Interface edits in a minibinder against a beta-lactamase hydrolase-like protein

The binder covers a largely helical surface of a beta-lactamase hydrolase-like protein from Hyphomicrobiales, where alanine, valine and leucine side chains lie among acidic residues and glutamines. All structures and effects on binding reported here come from computation rather than experiment.

Target sequence: MKQVTDKLWISGQPTDADLAVAAQAGIRRIINNRPENEEPTQPGMAEAAALAGQLGMDFVNVPVTPGRYTLEAVRAFQKAFAEAQGPVLAHCKGGTRSLTLWAIGEVLDGRMKLTDIDALGERLGTNLAGAKDWLRTNS

Starting binder, 69 residues: SLEEEIREAHRILEEVRDRDPKLAKLFGIVMESLIRRIAGSGNYESALRNRKAFRQLRAGLAKIRKHLQ

Predicted complex (target, then binder):
Amino acid sequence: MKQVTDKLWISGQPTDADLAVAAQAGIRRIINNRPENEEPTQPGMAEAAALAGQLGMDFVNVPVTPGRYTLEAVRAFQKAFAEAQGPVLAHCKGGTRSLTLWAIGEVLDGRMKLTDIDALGERLGTNLAGAKDWLRTNS
Amino acid sequence: SLEEEIREAHRILEEVRDRDPKLAKLFGIVMESLIRRIAGSGNYESALRNRKAFRQLRAGLAKIRKHLQ
């Protein structure tokens, strides 16, 4: 897990063991940004939600196809994040989509500048060109 | 074998329980879920996925045991 803010962590696809570690670390909500059946080896949404619940964590799906960000998905991510009862782990396959959704929302709401995105990507080892591209096209 | 892997995972889990009972409870939940899914696997892909997930669980437990020592 990589820490983005005091309340937000990101990762690639967590294993079942990673979910137990997240619960122990105080994560209260998992936000899944992967569409169902993106790969044959990924956990199903219902299966992941059931395990997260058994571990004492909420589970929310905000699926995004790689490279196909929408304002609807950005706002759904923000709602899921804001309504969480504690720290959040957001994930996709590699973490890029999750960080991209968050970063777009922060720029749209004026909490972050478009020019800050490259520094964020360097800090977290994540290519955020998709966030810049989306913002330039949709702003 | 799977039975040997399950016994080894339980052994590691009990070592973690002595040092961190909450974490051991959480890993026990994951292990029970995985054992049920392996037993219920109806095809080759599901069986491979669930066996891989179990190996990852065991590696995670061993890493946590090392951290707690």
């Amino acid at each position: 897990m990589k820490q983005v803010t005091d309340k937000l962590w990101i990762s690639g696809q967590p294993t079942d063991a990673d979910l137990a570690v997240a619960a122990q670390a105080g994560i209260r909500r998992i936000i899944n940004n992967r569409p169902e059946n993106e790969e044959p080896t990924q956990p199903g949404m219902a299966e992941a939600a059931a395990l997260a619940g058994q571990l004492g964590m909420d589970f929310v799906n905000v699926p995004v196809t790689p490279g196909r960000y929408t304002l609807e998905a950005v706002r759904a991510f923000q709602k899921a994040f804001a309504e969480a009862q504690g720290p959040v782990l957001a994930h996709c396959k590699g973490g890029t989509r999750s960080l991209t959704l968050w970063a777009i929302g922060e720029v749209l709401d004026g909490r972050m500048k478009l020019t800050d995105i490259d520094a964020l990507g360097e800090r977290l080892g994540t290519n955020l060109a998709g966030a810049k591209d989306w913002l330039r096209t949709n702003s | 074998s799977l039975e040997e892997e399950i016994r080894e995972a339980h052994r590691i889990l009990e070592e973690v329980r002595d040092r961190d009972p909450k974490l051991a409870k959480l890993f026990g939940i994951v292990m029970e879920s995985l054992i049920r899914r392996i037993a219920g696997s109806g095809n080759y892909e599901s069986a491979l996925r669930n066996r891989k997930a179990f190996r990852q669980l065991r590696a995670g437990l061993a890493k946590i045991r090392k951290h707690l020592q």

The binder meets the target through its second and third helices. Edits always refer to the binder, and target residues are labelled as such.

The first variant, D20E+I29E+V30S+L57V, changes I29 and V30 in helix 2, which together cover target D16, Q54 and L55, while D20 and L57 only graze the surface. This form is predicted to perform far worse than the start. It yields no reliable pose, so the loss of nonpolar cover over target L55 is only a possible cause.

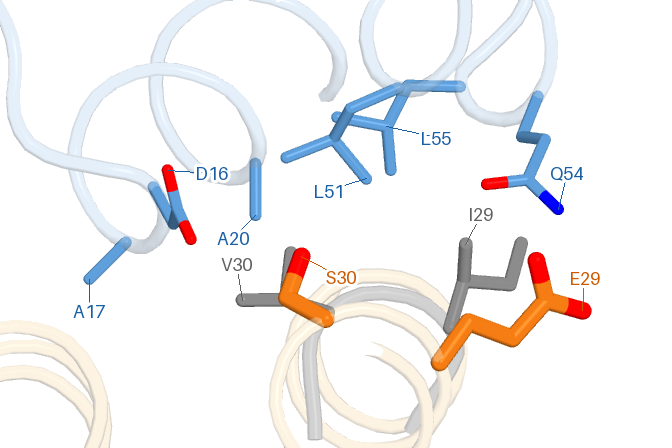
V30S and I29E are overlaid on the earlier pose, old side chains gray and new ones orange, with target D16, A17, A20, L51, Q54 and L55 in blue. Each close-up shows one of several predicted models, with close polar atoms joined by dashes; the text follows the consensus of the predictions, so the two can differ.

In L23N+L34I+Q56W+L57K, the original residues meet target Q24, D16, T15 and, faintly, A17, respectively. Computed scoring places the variant far below the start. Its position on the target is uncertain, and no single edit can be blamed.

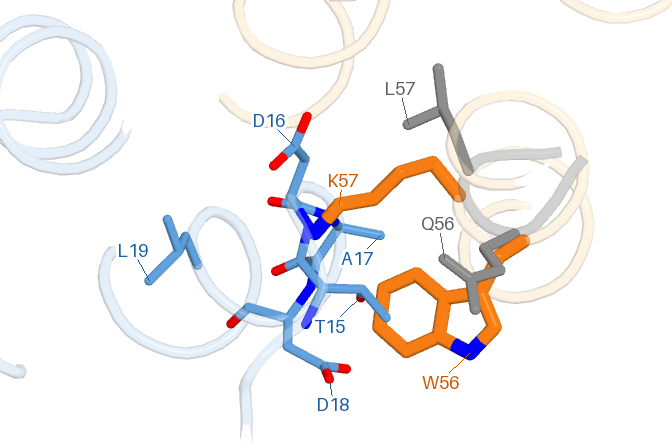
Q56W and L57K are overlaid on the earlier pose beside target T15 through L19.

L26V+V30E+R49H+L57M replaces L26, which lies against target A20, A23, Q24 and L55, and R49, which pairs with target E47, along with V30 and L57. The set strongly disfavors predicted binding. No dependable complex emerges, plausibly because valine has less reach and E30 brings negative charge toward target D16.

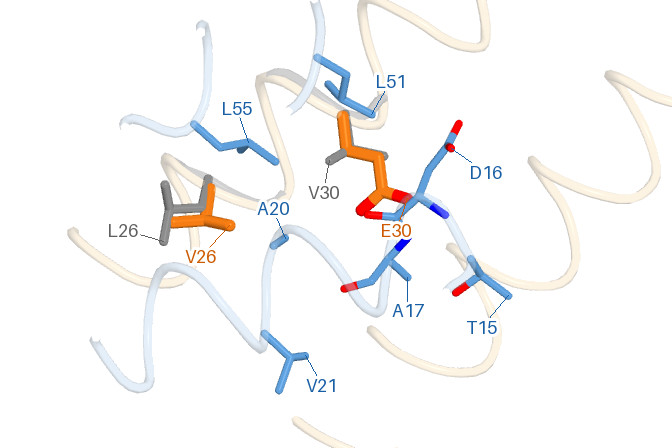
L26V and V30E are overlaid on the earlier pose near target D16, A20, V21 and L55.

R37Y+Q56L removes an arginine salt-bridged to target D16 and E47 and a glutamine resting on target T15. The modelled binder underperforms the start by a wide margin. It cannot be placed reliably, which may reflect the loss of a positive partner for the two acids.

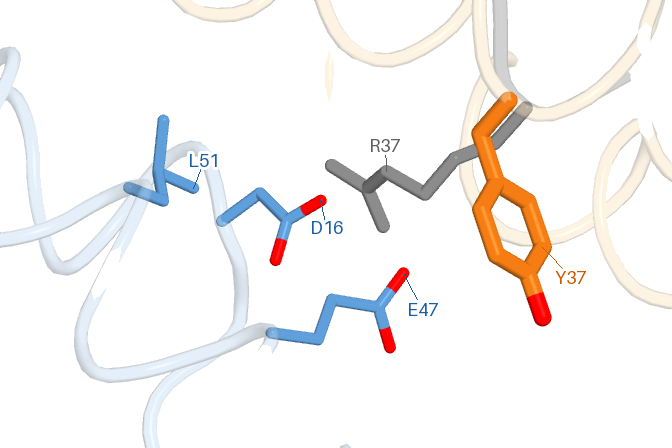
R37Y is overlaid on the earlier pose with target D16, E47 and L51.

D20F+I29V+V30K+L34F alters a loop residue near target Q24 and three helix 2 residues covering target D16, Q54 and L55. Under these edits, predicted binding is far worse. Again there is no trustworthy pose, though lysine and phenylalanine may crowd a closely fitting helix face.

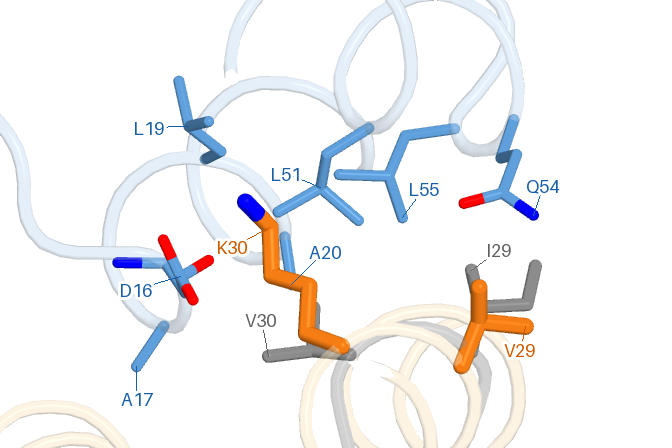
V30K and I29V are overlaid on the earlier pose near target D16, A20, Q54 and L55.

S33T+A53R changes a helix 2 serine that brushes target L51 and a helix 3 alanine with no stable contact. This form is predicted to perform better than the start and becomes the best design so far. T33 packs against target L51 and hydrogen-bonds to target Q54, as suits a side chain with both a methyl and a hydroxyl. R53 bridges target D16 and E47, while R37 trades its link to target D16 for a backbone hydrogen bond to target E47, and R49 loses its salt bridge. Either edit, or both, could supply the gain.

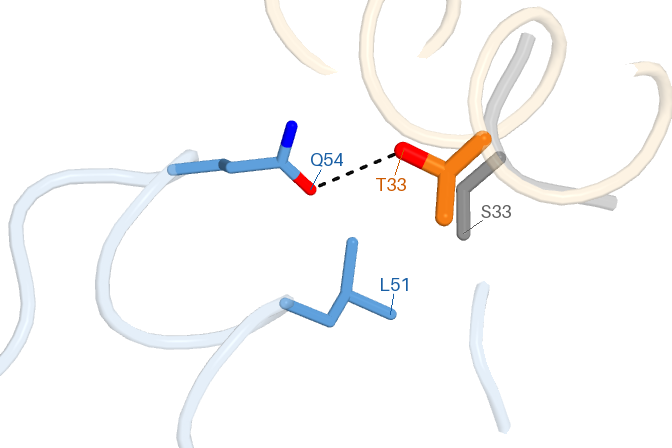
S33T is shown with target L51 and Q54.

On that background, L57Y replaces a helix 3 leucine that now rests on target A17. Computed scoring places it above the best design so far, and it is carried forward. Tyrosine keeps the same partner, V30 reaches target L51, and R49 regains target E47. The broad ring may cover the small alanine more fully.

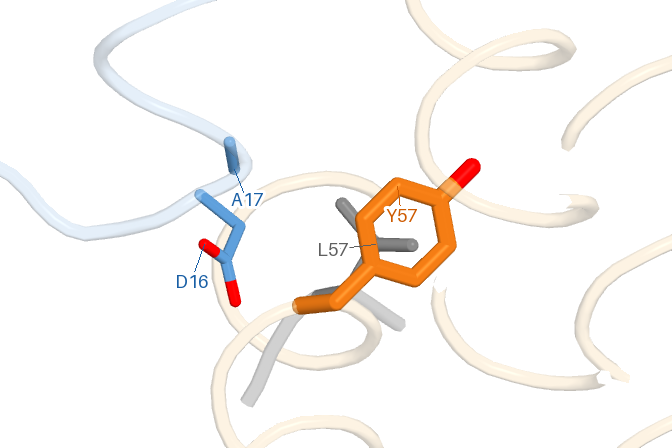
L57Y is shown with target D16 and A17.

L26K+R37K+K52H+R53Y changes the leucine between target A20 and L55, two arginines bound to target E47, and a lysine skimming target T41. The combination strongly disfavors predicted binding. K26 keeps its neighbors and hydrogen-bonds to target Q24, K37 retains only the salt bridge, and Y53 turns to the backbone of target T41 and Q42. Lost charge pairing and a charge in a mostly nonpolar site probably outweigh the new hydrogen bonds.

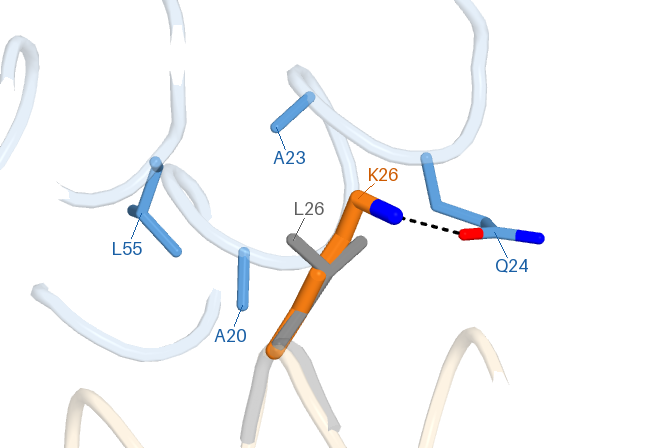
L26K is shown with target A20, A23, Q24 and L55.

D20E+R37H edits the aspartate bordering target Q24 and the arginine holding both side chain and backbone of target E47. The modelled binder falls far short of the best design so far. E20 remains peripheral, and H37 hydrogen-bonds to target E47 without a salt bridge. The shorter, mostly neutral histidine is the likelier cause.

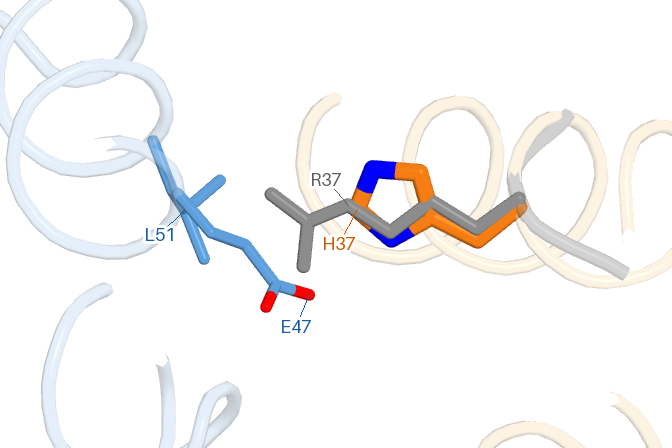
R37H is shown with target E47 and L51.

L23T+T33N+R49N+R53H replaces the leucine on target Q24, the threonine on target L51 and Q54, and two arginines paired with the target acids. Under these edits, expected binding is much worse. Both arginines' salt bridges vanish, and T23 and N33 make only marginal contact. R37 picks up target D16, apparently too little to compensate.

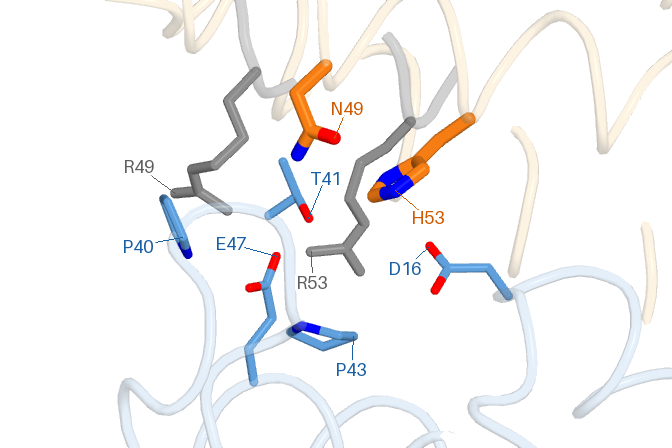
R49N and R53H are shown with target D16, P40, T41, P43 and E47.

In F27L+N43D+R51M+G60K, F27 originally covers target A17, A20 and V21, G60 grazes target A17, and the other two lack steady contacts. This form is predicted to perform about on a par with the best design so far and is not retained. L27 loses target V21, while K60 lies on target A17 and pairs with target D18. The loss and gain may cancel.

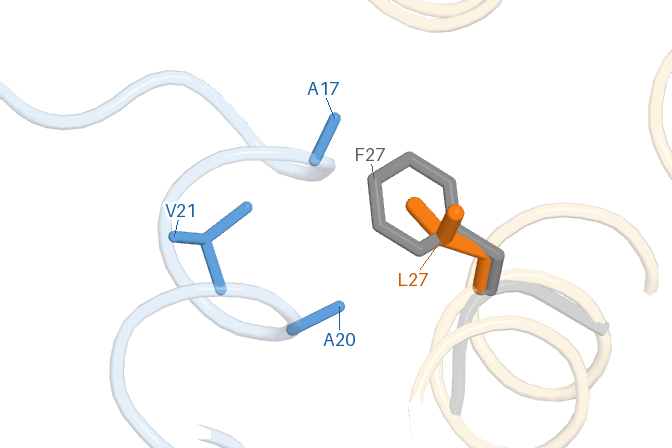
F27L is shown with target A17, A20 and V21.

T33Y+R53K exchanges the threonine on target L51 and Q54 and the arginine spanning target D16 and E47. Computed scoring places the pair below the best design so far. Y33 keeps target L51 and hydrogen-bonds to target E47 instead of Q54, but K53 forms neither salt bridge. Charge alone may not substitute for arginine's longer, forked side chain.

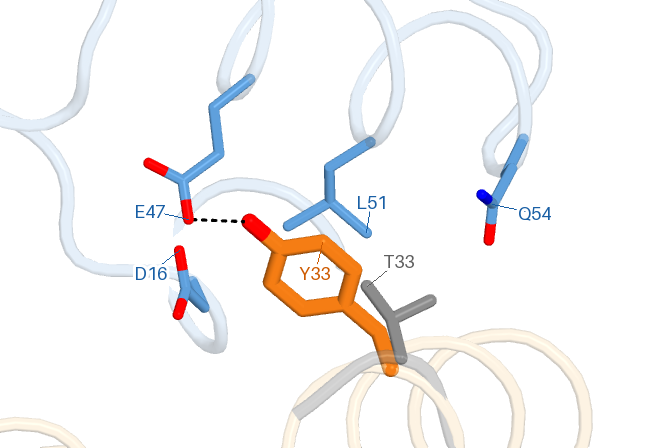
T33Y is shown with target D16, E47, L51 and Q54.

L23F enlarges a helix 2 residue lying against target Q24. The edit disfavors predicted binding. F23 adds target V21, but V30 loses target L51 and R49 loses target E47. The ring may shift the binder's seating, although these contacts alone do not settle the cause.

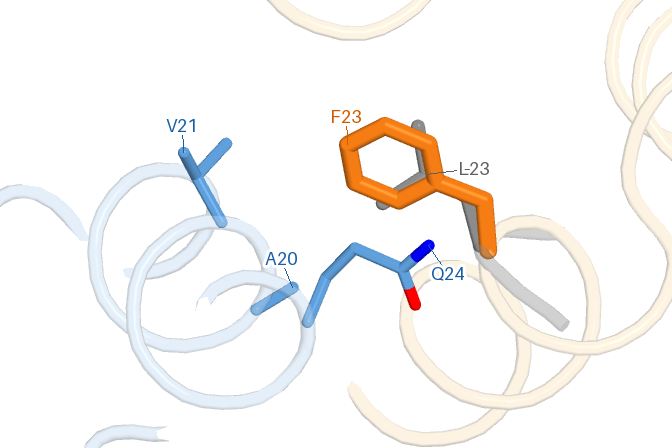
L23F is shown with target A20, V21 and Q24.

L23F+L26N+R53Q+Y57A changes both leucines beside target Q24, the arginine between the target acids, and the tyrosine on target A17. The modelled binder greatly underperforms the best design so far. N26 retains only target L55, Q53 makes no salt bridges, and A57 has no stable contact. Packing and charge pairing probably both suffer.

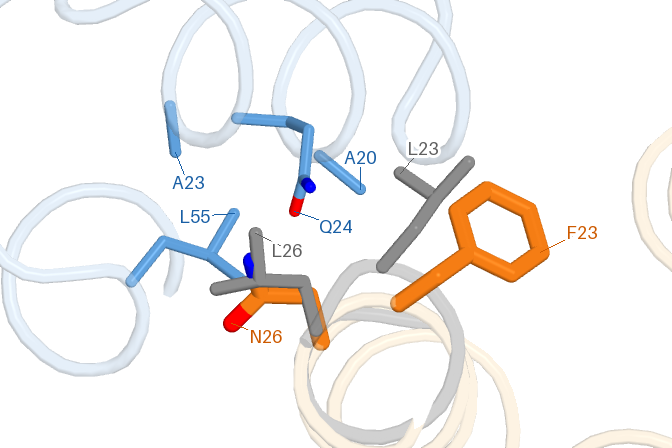
L26N and L23F are shown with target A20, A23, Q24 and L55.

T33F replaces the threonine that touches target L51 and hydrogen-bonds to target Q54. Under this edit, predicted binding is essentially unaffected, and threonine stays. F33 lies against target E47 and L51, which may offset the loss of that hydrogen bond and of some contacts by V30, R37 and R49. Tolerance of a ring here suggests that R53K is the costlier part of T33Y+R53K.

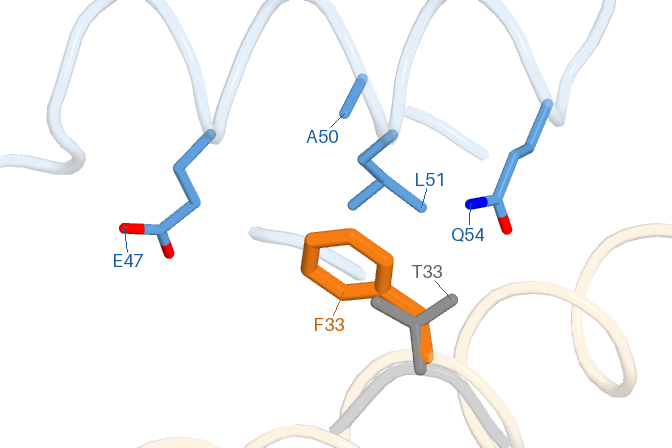
T33F is shown with target E47, A50, L51 and Q54.

V30I+T33V+L34M+R53S alters three helix 2 residues spread over target D16, L51, Q54 and L55, plus the bridging arginine. This form is predicted to perform far worse than the best design so far. I30 trades target L51 for A20, V33 and M34 loosen their contacts, and S53 reaches neither acid. The missing salt bridges likely contribute, alongside poorer packing.

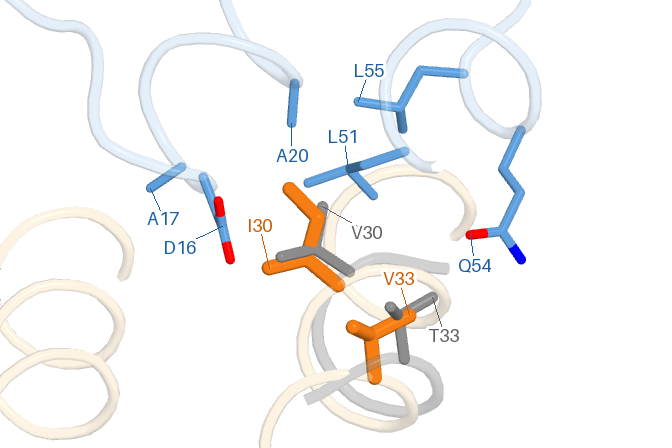
V30I and T33V are shown with target D16, A20, L51, Q54 and L55.

In K22R+N50Y+G60K+A62K, K22 and G60 originally skim target Q24 and A17, while N50 and A62 have no steady partner. Computed scoring places the variant above the best design so far, and all four edits are kept. R22 hydrogen-bonds to target Q24, Y50 both packs against and hydrogen-bonds to target E47, K60 rests on target A17, and K62 stays free. These additions appear to outweigh V30 losing target L51 and R49 losing its salt bridge, though no edit is tested alone.

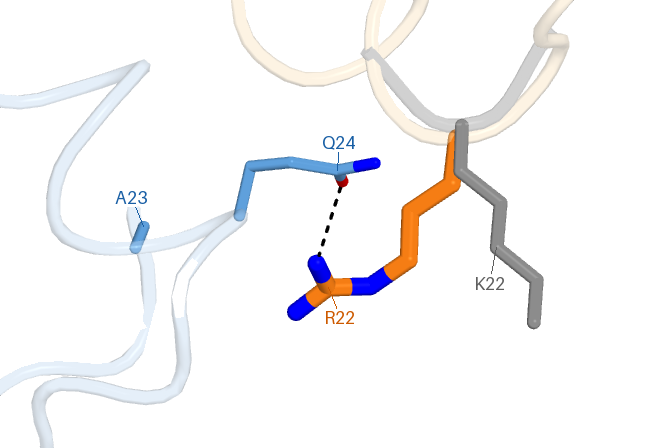
K22R is shown with target A23 and Q24.

The overall best design carries K22R+S33T+N50Y+A53R+L57Y+G60K+A62K. Its interface is modelled with confidence, and its predicted binding is far better than that of the start.

Final sequence: SLEEEIREAHRILEEVRDRDPRLAKLFGIVMETLIRRIAGSGNYESALRYRKRFRQYRAKLKKIRKHLQ

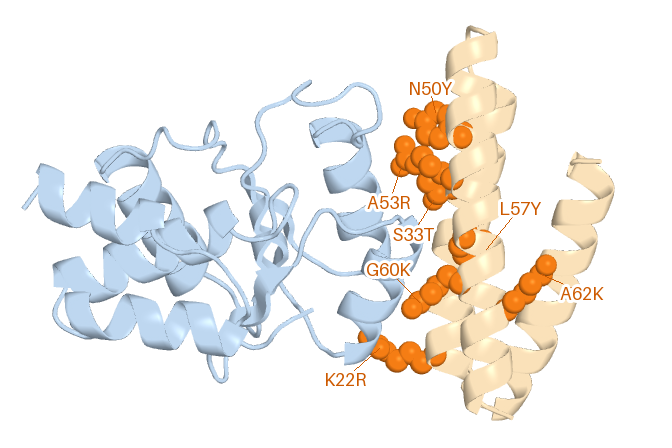
The final complex shows the target in pale blue and the binder in pale orange, with side chains that differ from the start as orange spheres.

The predictions favor a binder whose helix 2 lays nonpolar L23, L26, F27, I29, V30 and L34 across the target helices around A20 and L55. Threonine at binder position 33 suits target L51 and Q54, and phenylalanine is tolerated. Target D16 and E47 appear best served by arginines at binder positions 37 and 53, since every variant replacing either arginine fares worse, although always with other edits present. Tyrosine at binder position 57 is the one individually demonstrated gain in the models, even though it is not among the final design's steady contacts. R22, Y50 and K60 are supported as part of a group. The predictions argue against phenylalanine at binder position 23 and, less directly, against polar or charged residues at 26, 29 and 30 or exchanging the two arginines, even for lysine.